# Designing a minibinder against flavodoxin

The target was a flavodoxin from Oscillospiraceae.

Target sequence: MKIAVRYYTRSGNTKKLAEAIADAVKVDAKDVTIPLMEKADILFLGCSYYAFDVDEAVKNFISENRKNIGKIVCFGTSAMMKSMIKPVKKVADAAGVQVAKDDFHCKGSFGPMHKGKPDENDLKRAADFAKMIMEQ

Starting binder: GEIEEFEKKFEELKDQVFDLYLKKFGEEPDEEIDDEFEEFKNAIIEEGKKGNPAFRRFALRYLKIAIKRLQ

Structure prediction before any mutation:
Amino acid sequence: MKIAVRYYTRSGNTKKLAEAIADAVKVDAKDVTIPLMEKADILFLGCSYYAFDVDEAVKNFISENRKNIGKIVCFGTSAMMKSMIKPVKKVADAAGVQVAKDDFHCKGSFGPMHKGKPDENDLKRAADFAKMIMEQ
Amino acid sequence: GEIEEFEKKFEELKDQVFDLYLKKFGEEPDEEIDDEFEEFKNAIIEEGKKGNPAFRRFALRYLKIAIKRLQ
């Protein structure tokens, strides 16, 4: 089984999650500017959810790397939403890429909100999530 | 005052976000979203009282960006 971790981050919040996940599944975390050079059976794709959508860089990564993605497992941070699988799934469906129903999300620091998030407990939860996905 | 004007505009933009979200995704945001927006609004007001009124513009800009993305 081949695993990759890719992330987009606005302020470093999602990068923290990506590194915890990558550590748990024993790969390097790389940002979405680094293409998939070989097929990943599972791609953990990290999003910084801002204003109810994900960045164009995430959308472009899915489209450009579609042939090397077996299944996307979403993770991310947000200020006020629990999950934004829907924006990712819209792009992935158009590209013919499967998106897992399970995702990981937590709060990230945002203006005066959620200072200190993601915290160490969030990182542990992200790592545990990644291990659970590997056991499926 | 300035706080009342902010609250009125905040609620107006929030309502537009909710309407557009429903149109785009066919469902309402999660049940906790109202409480989260209230927490956000109140945190911005408190920062203004502490001498950081620019956070009000930050919040309104964020909602306007959300409206554009949901259209």

All structures and outcomes here were computed, and none reflects a measured affinity.

## Helices 2 and 3 along the target's loops

Step 1 combined E11D and F58M, and the model rated the result far more likely to bind. Binder position 11 made no steady contact with either side chain, while M58 lay against the target's F110 and G111, as the phenylalanine had. Elsewhere, D30 gained a salt bridge to the target's K82, and E36 a hydrogen bond to its H114. Flexible methionine may have let the binder settle better, though neither change was tested alone. This design became the baseline.

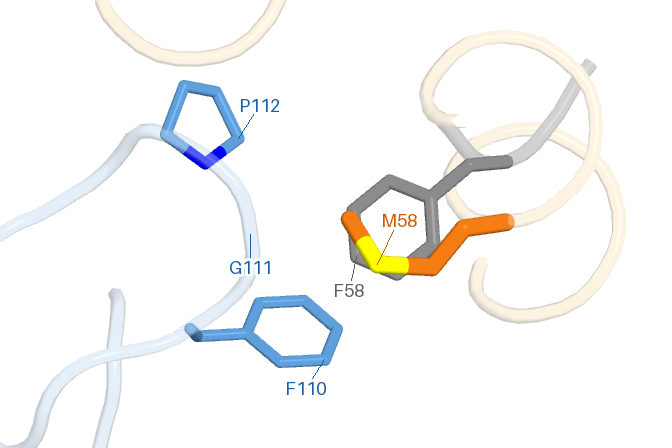
F58M beside the target's F110, G111 and P112, with the old side chain gray, the new one orange and target residues blue. Here and below, any dashes link polar atoms that lie close in one sampled model; the discussion ignores those that don't recur across predictions.

In step 2, E36Q with F55I lowered the predicted likelihood of binding. Neutral Q36 still reached the target's M80 and H114 but lost the salt bridge to K107. At binder position 55, isoleucine only grazed the target's P112, where the ring had covered both G111 and P112. Either loss could have mattered, and the baseline stayed.

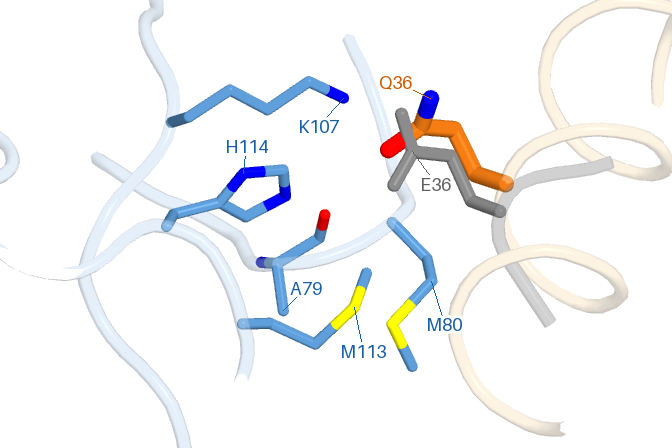
E36Q among the target's A79, M80, K107, M113 and H114.

Step 3, E32W plus F37I, left the binder far less likely to bind, by the model, and was discarded. W32 traded a salt bridge with the target's K82 for packing against M81 and K82. The smaller I37 lost the target's F52 and scarcely reached M80, probably leaving a hydrophobic gap.

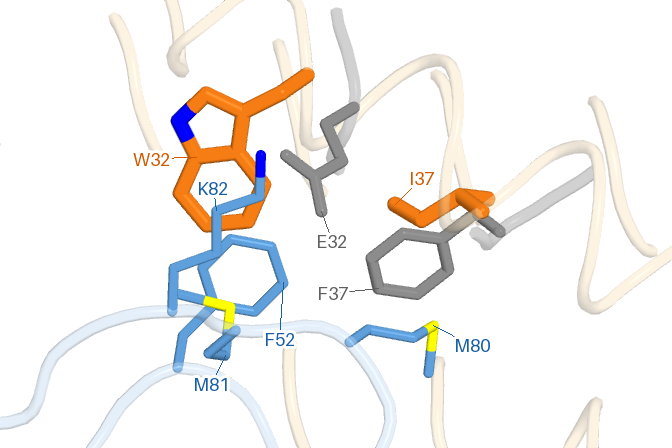
E32W and F37I with the target's F52, M80, M81 and K82.

E36Q returned with L70M in step 4, and binding was again predicted to be less likely than for the baseline. M70 kept leucine's contact with the target's F52, whereas Q36 once more gave up the bridge to K107. The missing charge was the more visible suspect. Neither change was kept.

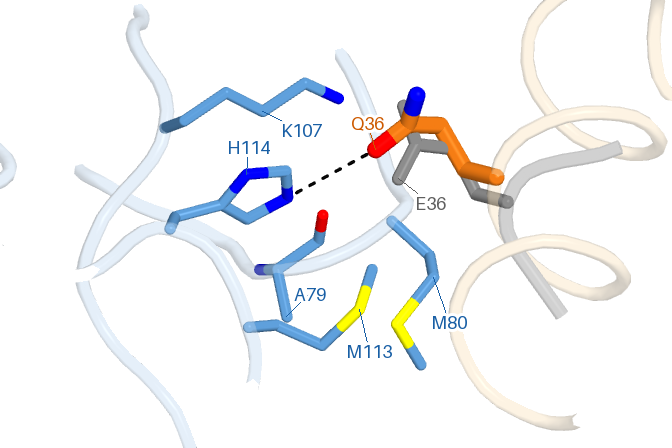
E36Q near the target's A79, M80, K107, M113 and H114.

Step 5 paired A43S with L70D, which the model judged far less likely to bind. S43 still touched the target's P112. D70, however, abandoned the target's F52 and brought a negative charge close to its D53, while the binder's I65 and A66 came away from A51. Repulsion in place of hydrophobic packing plausibly explained the drop, and the pair was rejected.

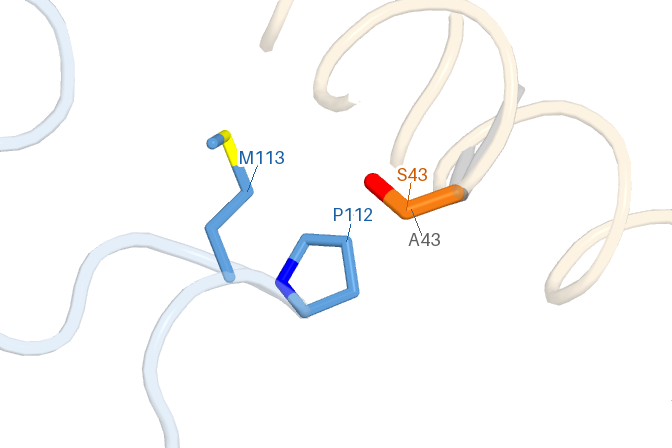
A43S next to the target's P112 and M113.

## Around the target's Y50–F52 and M80–K82

With Y21L and I33R, step 6 became far less likely to bind in the model and was set aside. L21 still met the target's F52, though with a smaller, nonaromatic side chain. R33 made no steady contact where isoleucine had rested on the target's M81. A long, charged side chain probably suited that greasy spot poorly.

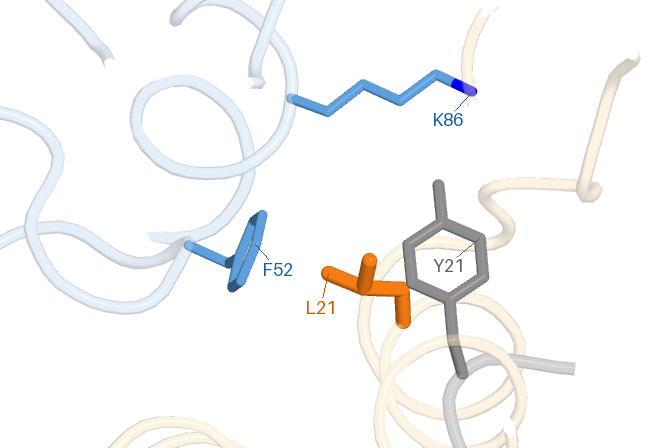
Y21L with the target's F52 and K86.

Step 7 introduced Y62S and R69K, and predicted binding became far less likely. The model could no longer place the binder with confidence. Y62 had spanned the target's Y50, A51, M80 and F110 and hydrogen-bonded to the A51 backbone, while R69 had bonded to the Y50 backbone. Serine could hardly fill the tyrosine's space, so a central anchor had probably gone. The baseline was retained.

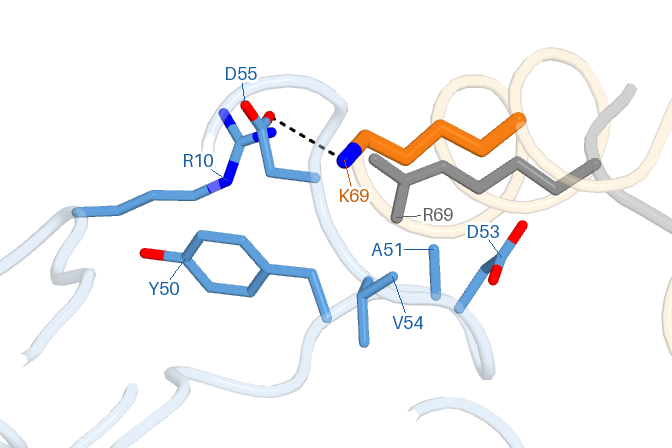
R69K and the target's R10, Y50, A51, D53, V54 and D55.

## The rim near the target's K107 and P112

E36W and F55Y, in step 8, made a design less likely to bind, by the model, and it was dropped. W36 spread over the target's A79, M80, F110 and M113 and bonded to the A79 backbone, but lost the polar links to K107 and H114. Y55 preserved the ring's packing and added a hydrogen bond to the target's K115. The added surface apparently did not repay the lost polar contacts.

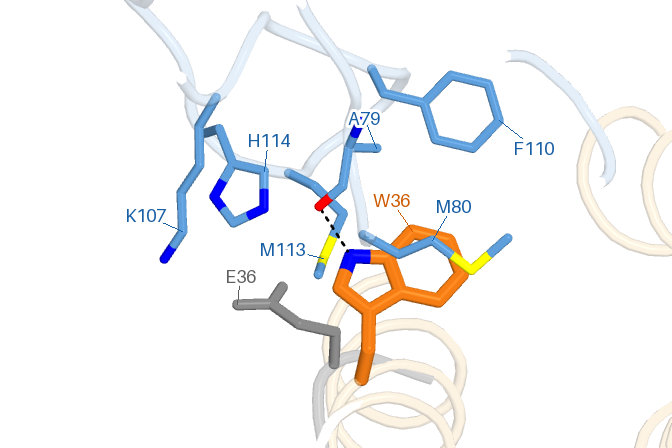
E36W among the target's A79, M80, K107, F110, M113 and H114.

Step 9 combined E32A with F55Y and was about as likely to bind as the baseline, according to the model. A32 gave up the salt bridge to the target's K82, and Y55 covered G111 and P112 as before. Unless the effects cancelled, that bridge was dispensable and tyrosine was tolerated. The baseline did not change.

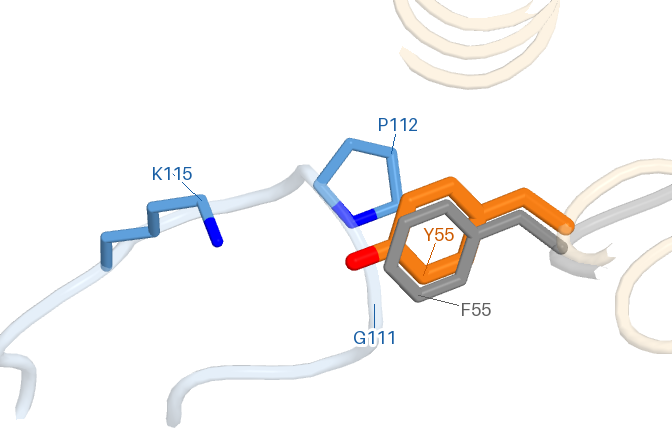
F55Y beside the target's G111, P112 and K115.

## Helix 3 and the central hydrophobic patch

For step 10, M58F and R69K, the model found binding less likely. The restored F58 touched the target's F110 and G111, just as methionine had. K69 kept contact with the target's A51 but lost D53 and the Y50 backbone bond, which arginine's branched tip may reach more easily. This pair was also rejected, but its milder decline suggested that Y62S had contributed heavily in step 7.

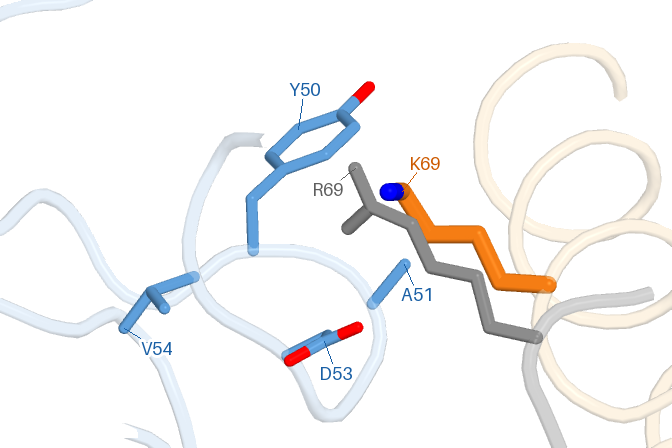
R69K with the target's Y50, A51, D53 and V54.

Step 11 joined E36Q to F40I, giving a binder predicted to be far less likely to bind. Q36 lost both the target's K107 and H114. I40 kept the target's F110 and M113 and reached P112, but no longer touched M80. Since the other E36Q designs fell less, losing this ring probably added to the damage. The baseline stood.

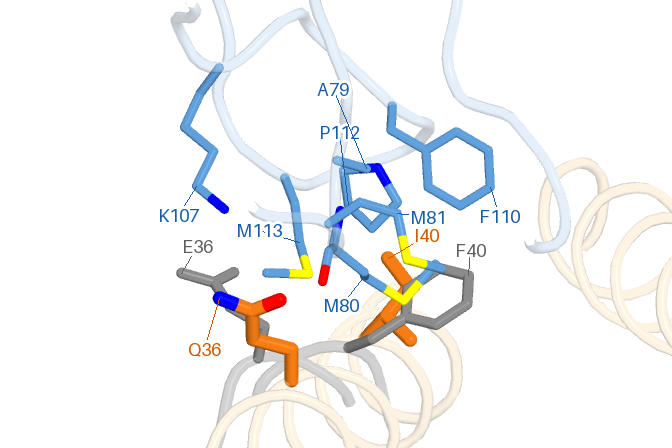
E36Q and F40I with the target's A79, M80, M81, K107, F110, P112 and M113.

## Helix 1 and the start of helix 2

In step 12, F25W with F55Y raised the modelled likelihood of binding, and both entered the baseline. F25 had no steady contact in the previous baseline, but the larger W25 lay against the target's helical K86 and K90, whose long carbon chains can support a ring. Y55 kept the packing on the target's G111 and P112. Tryptophan seemed the likelier contributor, although it was never isolated.

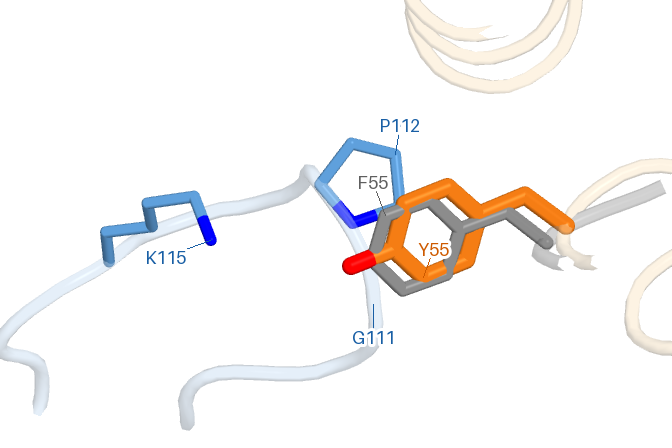
F55Y near the target's G111, P112 and K115.

Step 13 tried Y21M and E39F, and the model considered the design far less likely to bind. M21 touched the target's F52 and M81, and F39 stayed on M113, while the binder's Y62 lost its backbone bond to the target's A51. The contacts did not readily explain so large a fall, though step 6 had also removed the ring at position 21. Both changes were discarded.

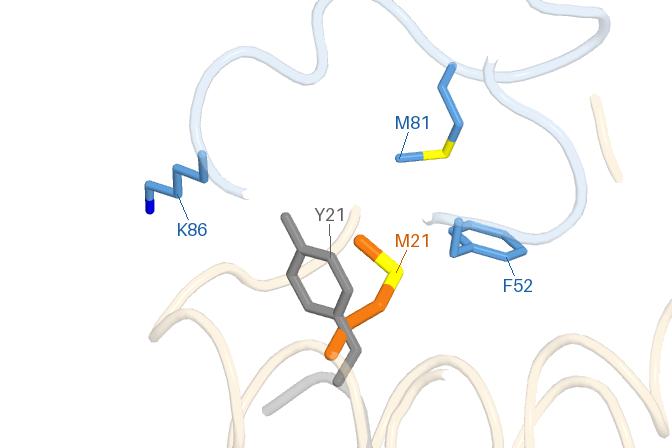
Y21M with the target's F52, M81 and K86.

I33N and E47A made step 14 far less likely to bind, by prediction, so the baseline held. N33 kept the target's M81 but lost K82, and A47 nearly lost contact with its P112. As with arginine earlier, a polar residue at position 33 may have been a poor partner for methionine.

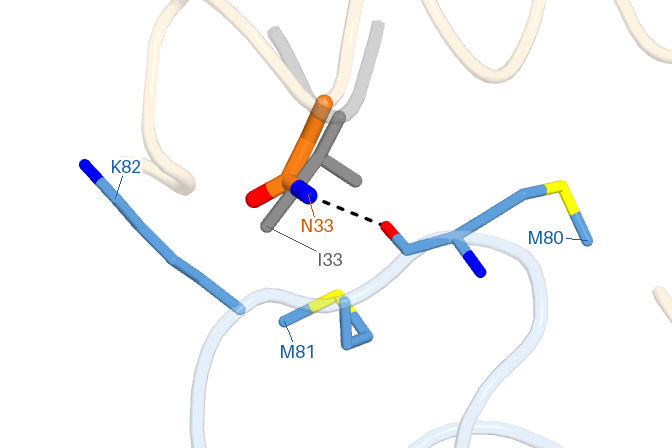
I33N beside the target's M80, M81 and K82.

Step 15, V17A with I44T, was more likely to bind, by the model, and became the baseline. A17 largely withdrew from the target's F52, and the binder's F18 now packed there. T44, like isoleucine, only brushed the target's P112, which the binder's F40 newly reached. Smaller side chains may have made room for these rings.

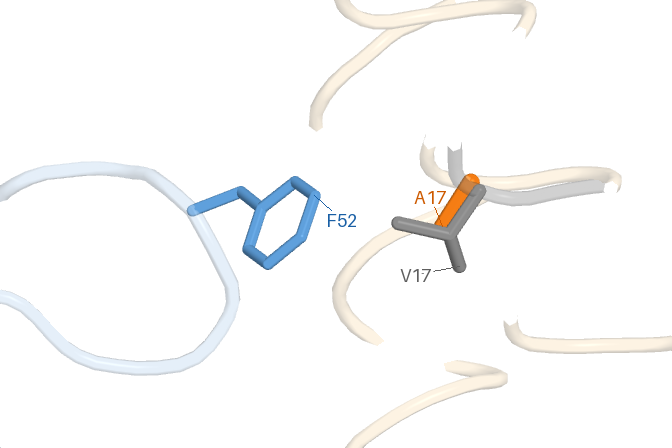
V17A next to the target's F52.

In step 16, F18L and D30M left binding far less likely in the model, and neither was kept. L18 scarcely reached the target's F52, and M30 replaced the salt bridge to K82 with packing on M80 and K82. The binder's E32 and I33 also stopped packing against that lysine. The lost ring, the lost charge or both could have been responsible.

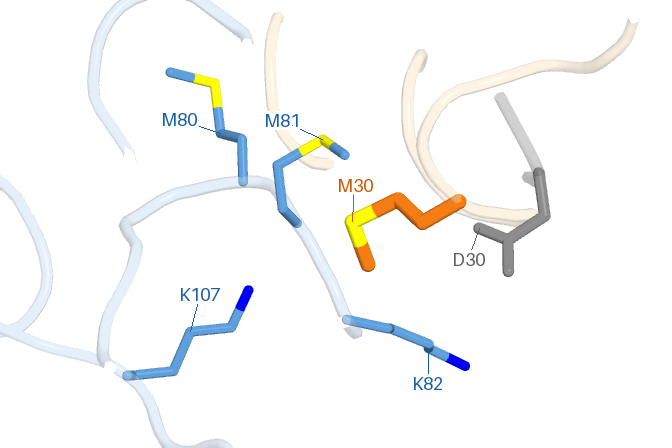
D30M among the target's M80, M81, K82 and K107.

## What the target asked of a binder

The best design came from step 15 and carried E11D, V17A, F25W, I44T, F55Y and F58M. It had a confidently modelled interface and was predicted to be far more likely to bind than the start.

Final binder: GEIEEFEKKFDELKDQAFDLYLKKWGEEPDEEIDDEFEEFKNATIEEGKKGNPAYRRMALRYLKIAIKRLQ

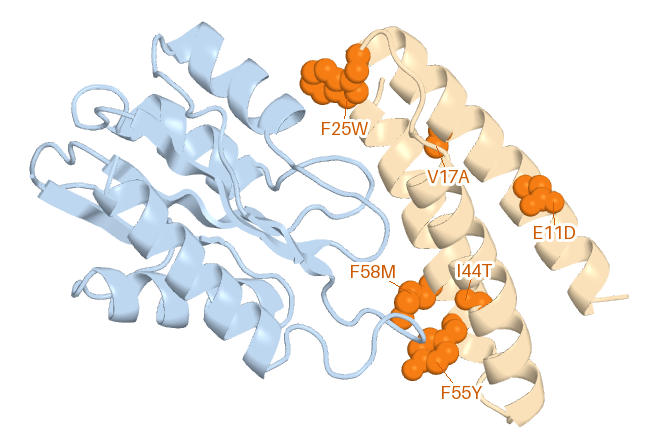
The final complex, with the target pale blue, the binder pale orange and side chains that differ from the start as orange spheres.

Because changes came in pairs, preferences at single positions remained inferences. The predictions favored a hydrophobic centre, with the binder's F18, Y21, F37 and L70 around the target's F52, I33 on M81, and F40 and Y62 across M80 and F110. They also favored methionine at 58 and an aromatic ring at 55 along the target's F110–P112 loop, and tryptophan at 25 against its K86 and K90.

Among polar residues, the model preferred R69 against the target's Y50 backbone, D30 opposite K82, and E36 near H114, although the final structure lacked the K107 bridge. The predictions argued against shrinking the central rings, making position 33 polar, neutralizing position 36, or placing an acid at 70 beside the target's D53.